Q: What are the two sequences?

A: The target is an archaeal VapC family toxin from a type II toxin-antitoxin system: MPYLLDASALLNIIISRGQKALDVVRGHFVLDLTSYEAGNTLWRLSVLQNKLTIEAVDSTLGVLTKLMEQTKEMNVRNMDLVSIMNVARNERTTFYDSAYIAAAKDRKLTLVTDDGRLSKAASKYVEVRGSAEL

The starting binder is a nanobody: QVQLVESGGRLVQTGGSLRLSCAASGDISKINNMGWFRQAPGKEREFVAAINLIFGGTYYADSVAGRFTISRDNAKNTVALQMNSLKPEDTAIYYCAAVVGLGDYRKPSYWGQGTQVTVSS

Computed backbone of the complex, before any changes:
């Protein structure tokens, strides 16, 4: 059964499994915004926080590129934006995080995230798992 | 090169608790995952637990889930394994392990020398 993965889950899987991440992630869903979030996270960790080397970032982006070719992309533009905003309002979460909740709810997918705030909010609407459960 | 040194193994009674520690030194900036494996007499080395040092994700073998907790101490470049509700079958040499760069925490590239844990009835 396919899951919906957010950027935190994808990055955790890539860092923890290396090339084996492809086998773990193949056939699952992501959002159109997921690659932007992942890229920004890697930028912050390397450029602002010095937690990742340039080599590690480039290698991770290489794997991410392959993963995005093997996943199914859901586009926020094809979703009910008012419904997303209602979730954001009710849960006091970002519009971005609420898009994951709304997408998972609409497709009856389990959301896979390692972000504690998103996990807590999403669990009121859908089943939630961490990336380690894959 | 990365060097890993375990400590904390000793004799404990069934139901007891024990905390193992692993200190990493050398080229530690490239370590992305650290973990623990164990080897009982006459058996193959098996995965116990791992932690993703970048994002904090933790992974456990089914046989220890709920009883063992892996954690890190960023200030000391140390990971720890808190072992609760110990059973005689947990008796083994426990090895610290590390993955440098992108790799699978289940197939680490660096190993410590091991620390003996013995659980008596």
């Amino acid at each position: 059964m396919p899951y919906l993965l957010d950027a935190s889950a994808l990055l955790n899987i890539i860092i923890s499994r290396g090339q084996k991440a492809l086998d773990v992630v193949r056939g699952h869903f992501v959002l159109d915004l997921t690659s932007y979030e992942a890229g920004n996270t890697l930028w912050r960790l390397s450029v602002l926080q010095n937690k990742l080397t340039i080599e590690a970032v480039d290698s991770t982006l290489g794997v991410l590129t392959k993963l995005m070719e093997q996943t199914k992309e859901m586009n926020v533009r094809n979703m009910d934006l008012v419904s997303i905003m209602n979730v954001a309002r009710n849960e006091r979460t970002t519009f971005y995080d609420s898009a994951y909740i709304a997408a998972a709810k609409d497709r009856k997918l389990t959301l896979v995230t390692d972000d504690g705030r998103l996990s807590k909010a999403a669990s009121k609407y859908v089943e939630v798992r961490g990336s380690a459960e894959l | 090169q990365v060097q890993l040194v375990e400590s904390g193994g000793r004799l404990v009674q069934t139901g007891g608790s024990l905390r193992l520690s692993c200190a990493a030194s050398g080229d530690i900036s490239k370590i992305n995952n650290m973990g623990w494996f164990r080897q009982a007499p006459g058996k193959e080395r098996e995965f116990v637990a791992a932690i993703n040092l970048i994002f904090g994700g933790t992974y456990y073998a089914d046989s220890v889930a709920g009883r063992f907790t892996i954690s890190r101490d960023n200030a000391k470049n140390t990971v720890a394994l808190q072992m609760n509700s110990l059973k005689p079958e947990d008796t083994a040499i426990y090895y610290c392990a590390a993955v440098v760069g992108l790799g699978d925490y289940r197939k680490p590239s660096y190993w410590g020398q091991g620390t003996q844990v013995t659980v008596s009835s």

Q: Where is the site?

A: It centres on the target's helical stretch from Leu11 to Arg17, with Gly18 and Lys20 just beyond. Around it lie the target's Leu45, Leu52, Ala56, Ser59 and Ala132. Numbering runs sequentially along each chain, with no antibody scheme, and all edits are to the binder. Every structure, gain and loss here is computed rather than measured.

Q: How does Asn52Ser/Leu102Gly fare against the starting design?

A: It is a much poorer predicted binder, with no reliable placement on the target. CDR2's Asn52 normally hydrogen-bonds to the target's Asn12 and Ser16, while CDR3's Leu102 rests against its Ile14, Ile15 and Ser59. Serine may fall short of those partners, and glycine removes the hydrophobic side chain altogether. The start remains the current lead.

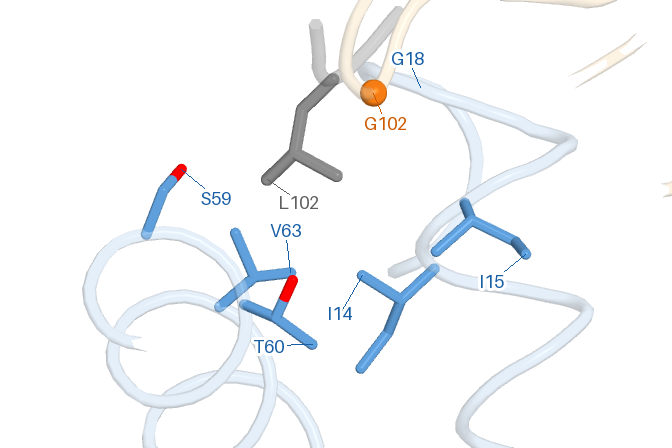
Leu102Gly near the target's Ile14, Ile15 and Ser59, with the old side chain in gray, the new in orange and target residues in blue. The close-ups each come from a single predicted structure, whose polar contacts are dashed; the text follows the consensus of the predictions, so the two can differ.

Q: What about Asn33Tyr/Phe55Trp?

A: Predicted binding is far poorer, and the binding mode becomes uncertain. In the lead, CDR1's Asn33 hydrogen-bonds to the backbone of target Ile15, and CDR2's Phe55 lies against target Leu11, Asn12, Ile15, Thr41 and Leu45. Both replacements are bulkier, so either might crowd the site.

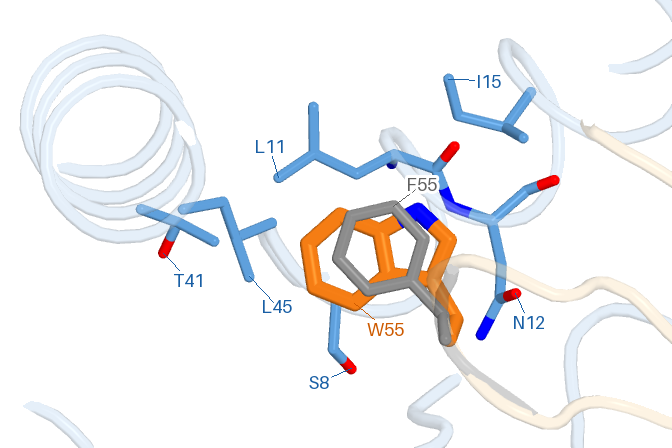
Phe55Trp laid onto the earlier pose, near the target's Leu11, Ile15, Thr41 and Leu45.

Q: And Leu102Pro/Asp104Ser, both in CDR3?

A: This gives a much poorer predicted binder that cannot be placed with confidence. Serine lacks the charge for Asp104's salt bridge to target Arg17. Proline shortens Leu102's hydrophobic reach and constrains the loop's backbone, and either change could matter.

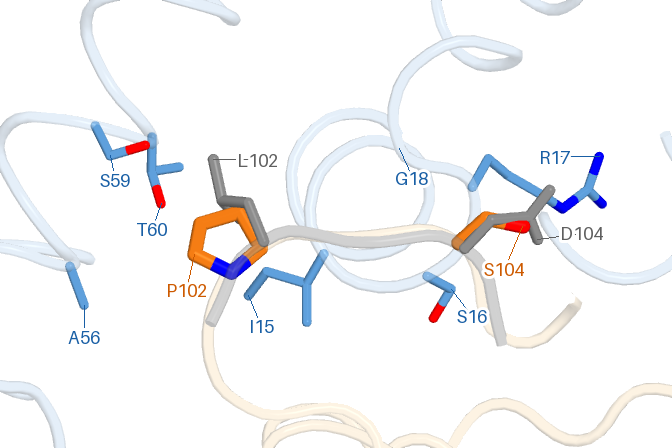
Leu102Pro/Asp104Ser beside the target's Ile15, Arg17 and Ser59.

Q: What does Asn52Tyr/Tyr59His do in CDR2?

A: It makes a far poorer predicted binder, without a dependable pose. Both original residues hydrogen-bond to target Ser16, and Tyr59 also touches target Ala132. The replacements can form hydrogen bonds too, but their different lengths probably put the polar atoms out of position.

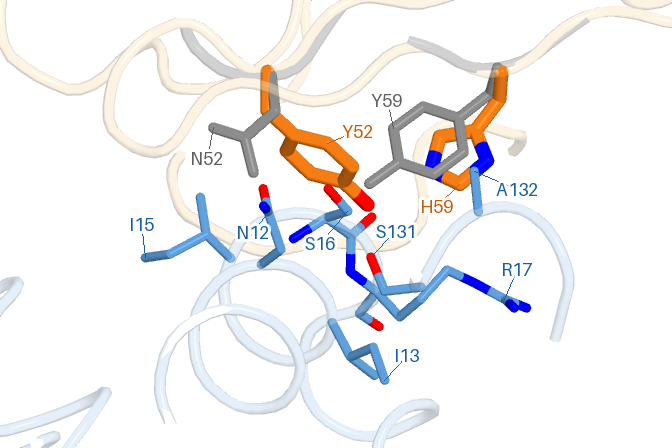
Asn52Tyr/Tyr59His laid onto the earlier pose, near the target's Asn12, Ser16 and Ala132.

Q: How does Gly57Leu/Tyr105Arg compare?

A: The variant is a much poorer predicted binder, and its position is unresolved. CDR2's Gly57 only grazes target Asn12, though leucine may need more room there. CDR3's Tyr105 makes a backbone-to-backbone hydrogen bond with target Ser16 and leans on Arg17. Arginine could keep that bond in principle, but would bring a positive charge next to another.

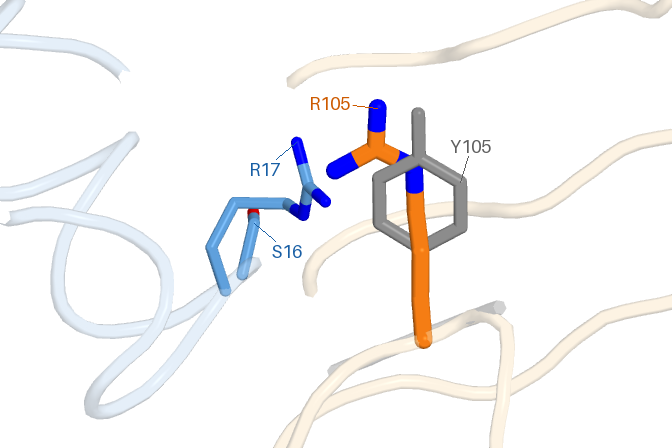
Tyr105Arg laid onto the earlier pose, beside the target's Ser16 and Arg17.

Q: What happens with Met34Ala/Gly103Ser?

A: A far poorer predicted binder results, with no trustworthy complex. CDR1's Met34 has no consistent target contact, but usually points into a nanobody's core, where alanine could leave a gap. CDR3's Gly103 bonds through its backbone to that of target Gly18, an approach that even a small side chain might disturb.

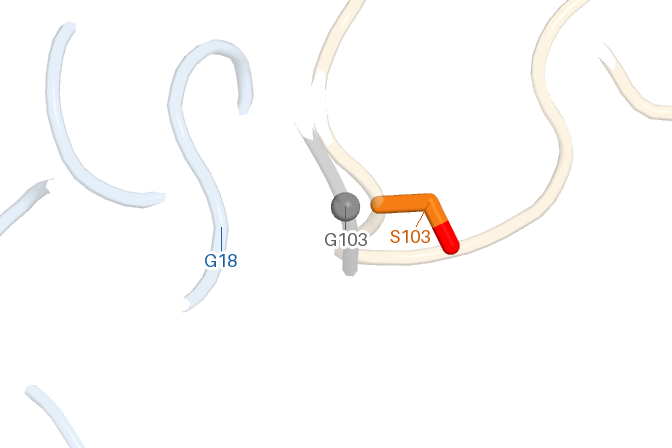
Gly103Ser beside the target's Gly18.

Q: And Leu102Asp/Asp104Glu?

A: This too is a much poorer predicted binder, with no settled pose. Aspartate puts a charge where leucine meets the target's Ile14 and Ile15, which is likely costly. Glutamate keeps the charge that pairs with target Arg17, although its extra length could alter the geometry.

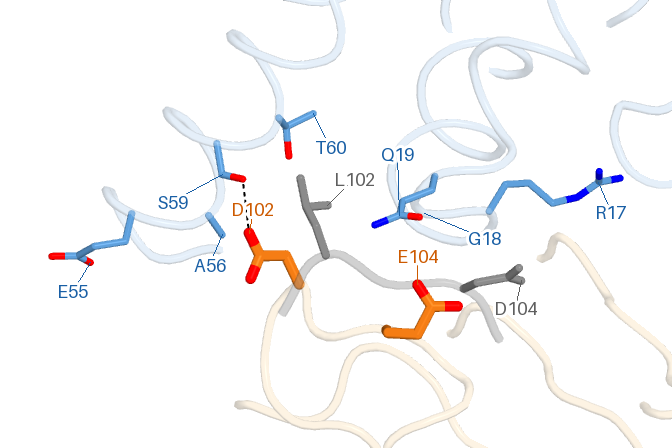
Leu102Asp/Asp104Glu near the target's Arg17, Ala56 and Ser59.

Q: What comes of Asn33Thr/Gly103Asp?

A: Predicted binding is far poorer, and no convincing arrangement emerges. Both positions hydrogen-bond to target backbone in the lead, Asn33 at Ile15 and Gly103 at Gly18. Threonine may be too short to stand in for asparagine, while aspartate restricts a backbone that glycine leaves flexible.

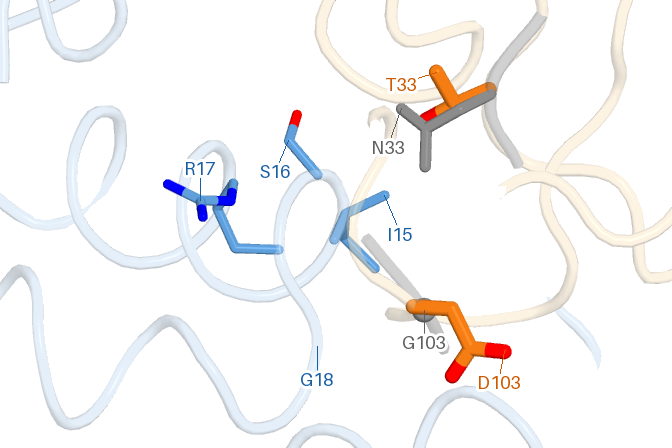
Asn33Thr/Gly103Asp laid onto the earlier pose, along the target's Ile15 to Gly18.

Q: How about Asn52Gln/Gly103Leu?

A: The pair yields a much poorer predicted binder whose placement is unreliable. Glutamine retains the amide that Asn52 offers to target Asn12 and Ser16, but holds it farther out. Leucine adds bulk where the binder meets target Gly18. This variant cannot separate the two effects.

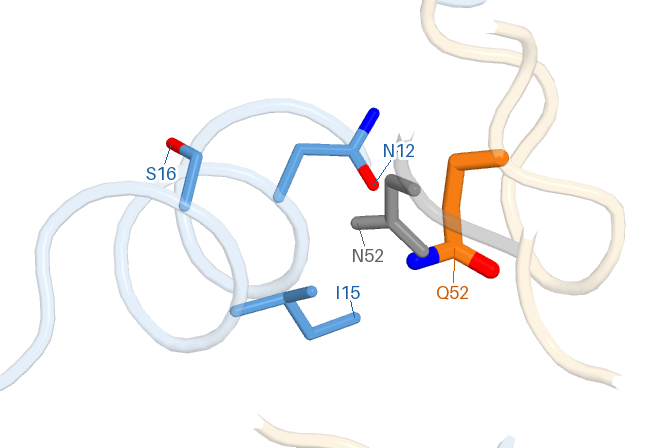
Asn52Gln near the target's Asn12, Ile15 and Ser16.

Q: What is the result of Lys30Arg/Phe55Leu?

A: It is a better predicted binder and becomes the current lead. Leu55 keeps phenylalanine's contacts with target Leu11, Asn12 and Ile15 but gives up Thr41 and Leu45, and the binder's Asn32 eases away from Ile15. Neither lysine nor arginine at CDR1 position 30 consistently reaches the target. A smaller hydrophobic side chain may sit more comfortably at 55, but the contacts don't explain the gain, and neither edit is isolated.

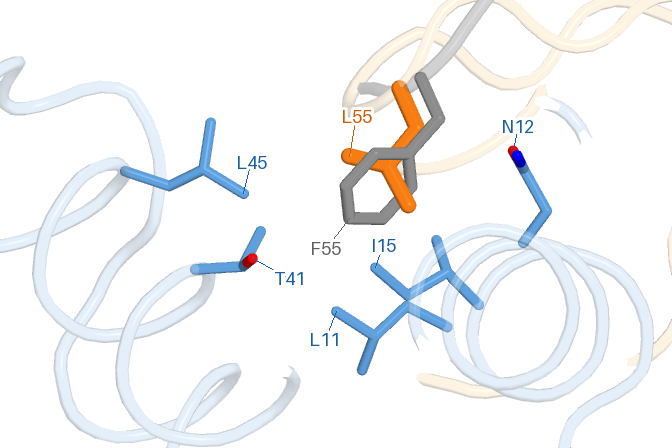
Phe55Leu among the target's Leu11, Asn12, Ile15, Thr41 and Leu45.

Q: On that lead, what does Asn32Leu/Leu55Asn do?

A: It produces a much poorer predicted binder, in a shifted pose. Asn55 leaves the target's Leu11, Asn12 and Ile15 to hydrogen-bond with the backbone of its Gly62. In CDR1, Leu32 meets target Gly18, whereas asparagine brushed Ile15. The binder's Leu102 gains target Thr60, but Asn33 loses its bond to Ile15, Asn52 its bond to Ser16, and Ile54 its contact with Ile15. A polar residue at 55 plausibly fails to hold the hydrophobic patch.

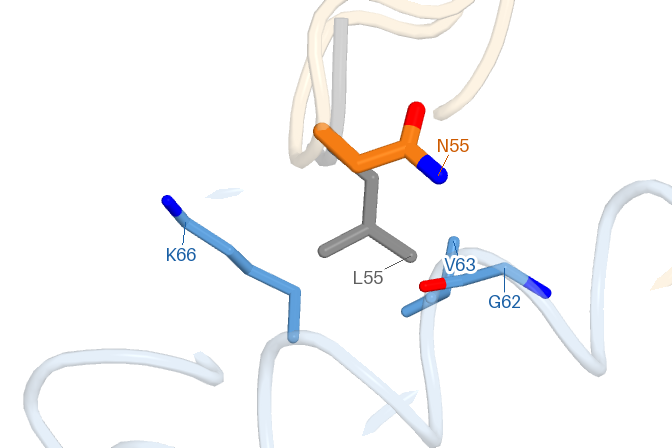
Leu55Asn near the target's Gly62, Val63 and Lys66, with the old binder laid onto the new pose.

Q: And Asn32Thr/Leu102Phe?

A: This is a far poorer predicted binder, with no clear position on the target. Asn32 has only a glancing contact with target Ile15 to lose, while Leu102 in this lead touches target Ile14 and Ser59. Phenylalanine is also hydrophobic, so if that edit is responsible, shape probably matters as well.

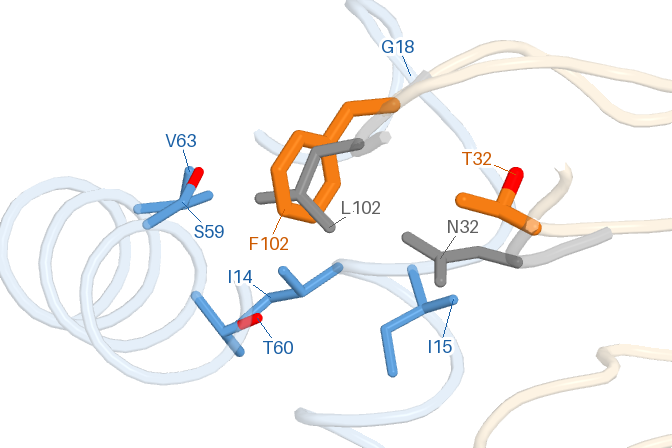
Asn32Thr/Leu102Phe near the target's Ile14, Ile15 and Ser59.

Q: How does Asn52Phe/Lys107Thr come out?

A: It comes out a much poorer predicted binder, lacking a credible pose. Phenylalanine cannot supply Asn52's hydrogen bonds to target Asn12 and Ser16. CDR3's Lys107 makes no persistent target contact in this lead, so position 52 is the likelier cause.

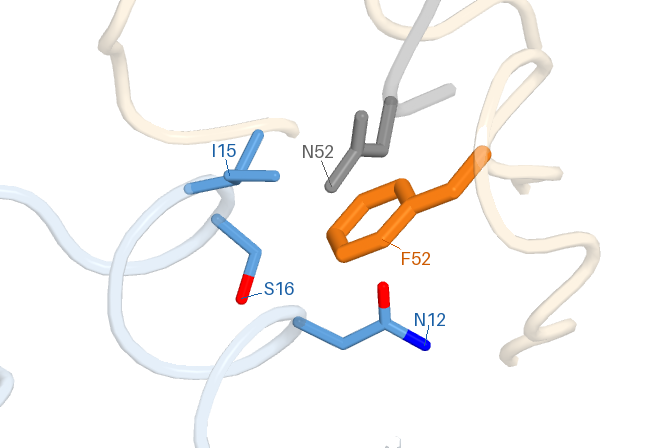
Asn52Phe beside the target's Asn12, Ile15 and Ser16.

Q: What about Arg30Trp/Tyr59Asn?

A: Predicted binding is again far poorer, and the complex is uncertain. Arg30 has no regular partner on the target, whereas Tyr59 bonds to target Ser16 and lies against Ala132. Asparagine probably cannot span that distance, though the tryptophan may contribute too.

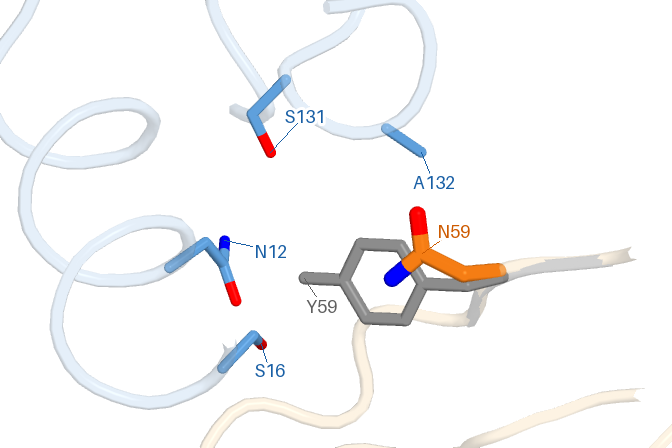
Tyr59Asn laid onto the earlier pose, near the target's Ser16, Ser131 and Ala132.

Q: What does Gly103Leu do by itself?

A: It is enough to make a much poorer predicted binder that cannot be reliably placed. With serine and aspartate also appearing in poorer variants, this suggests that the backbone bond to target Gly18 needs glycine's small size or flexibility.

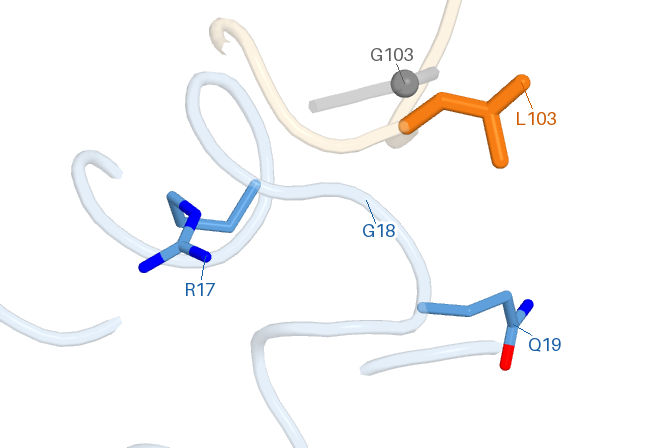
Gly103Leu laid onto the earlier pose, beside the target's Arg17, Gly18 and Gln19.

Q: And Asn32Leu by itself?

A: That variant is a better predicted binder and takes over as the current lead. Asparagine only skims target Ile15, but leucine settles against it, a natural pairing of hydrophobic side chains. This also points to Leu55Asn as the likely problem in the earlier combination.

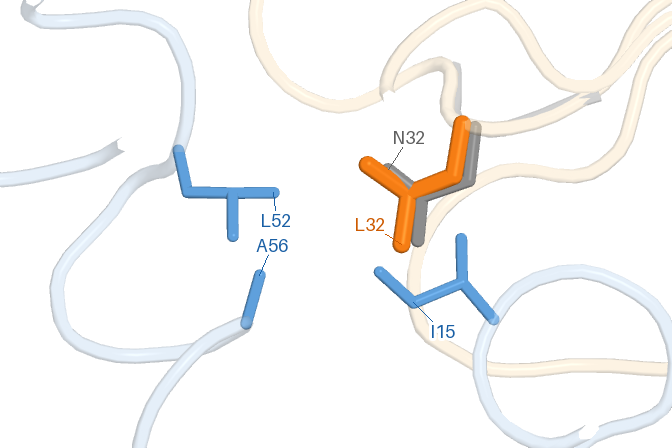
Asn32Leu near the target's Ile15, Leu52 and Ala56.

Q: How does Ile54Leu/Tyr59Ile fare?

A: The result is a far poorer predicted binder. CDR2's Ile54 touches target Ile15, Leu45 and Leu52, whereas leucine keeps only Leu52 and picks up Lys51. Ile59 still meets target Ala132 but has no hydroxyl for Ser16. The binder's Asn52 also loses its bond to Ser16, and Leu102 and Gly103 lose their hold on target Gly18, suggesting that the disturbance spreads from CDR2 to CDR3.

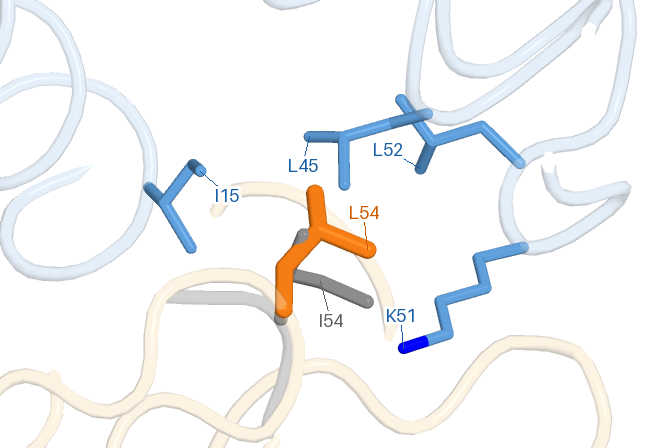
Ile54Leu near the target's Ile15, Leu45, Lys51 and Leu52.

Q: What about Lys107Glu/Ser109Asn in CDR3?

A: This makes a better predicted binder, which is carried forward. In the lead containing Leu32, Lys107 sits close to the like-charged target Lys20, and glutamate forms a salt bridge with it instead. Position 109 has no stable target contact before or after. Turning repulsion into attraction is the likely explanation, although the edits are not separated.

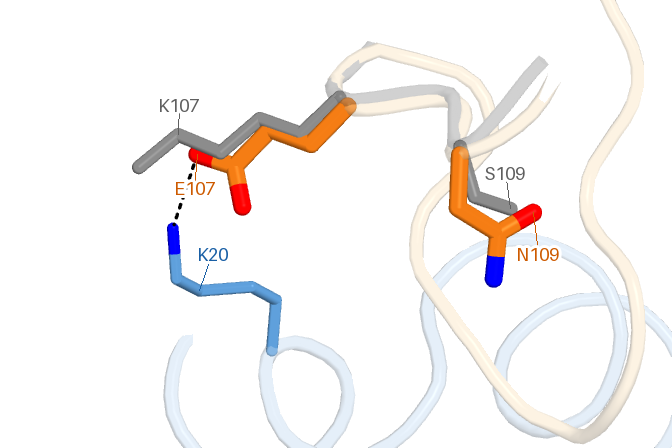
Lys107Glu/Ser109Asn with the target's Lys20.

Q: Which design is best overall?

A: The one carrying Lys30Arg/Asn32Leu/Phe55Leu/Lys107Glu/Ser109Asn is a far better predicted binder than the start, with a confidently modelled interface. Its sequence is: QVQLVESGGRLVQTGGSLRLSCAASGDISRILNMGWFRQAPGKEREFVAAINLILGGTYYADSVAGRFTISRDNAKNTVALQMNSLKPEDTAIYYCAAVVGLGDYREPNYWGQGTQVTVSS

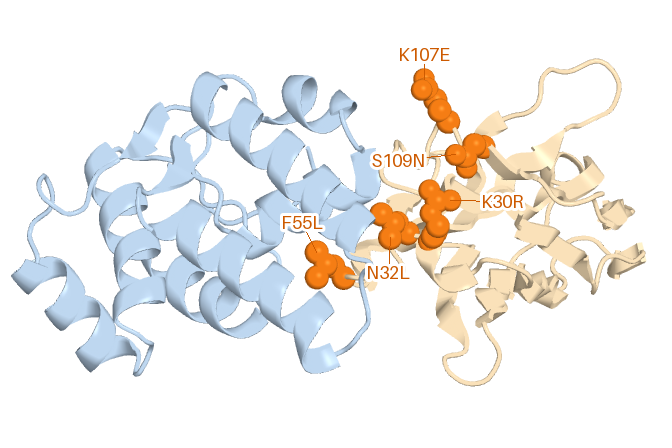
The whole final complex, with the target in pale blue, the binder in pale orange and side chains that differ from the start as orange spheres.

Q: What does this target want from a binder?

A: The predictions favor medium-sized hydrophobic side chains around the target's Ile15, supplied by the binder's Leu32, Ile54, Leu55 and Leu102. They also favor keeping the hydrogen bonds beside that patch: binder Asn33 to the backbone of target Ile15, Asn52 to Asn12 and Ser16, and Tyr59 to Ser16. In CDR3, the binder's Gly103 and Tyr105 pair with the target backbone at Gly18 and Ser16, while acidic Asp104 and Glu107 complement the target's Arg17 and Lys20. The binder's Arg106 still sits near that like-charged Arg17, and no variant tests it.

The predictions argue against polar or charged residues at binder positions 55 and 102, added bulk at 103 and a positive charge facing target Lys20. Every variant that replaces the binder's Asn33, Asn52, Tyr59 or Leu102 is a much poorer predicted binder. Each includes a second edit, so the case for keeping those residues rests on the recurring pattern.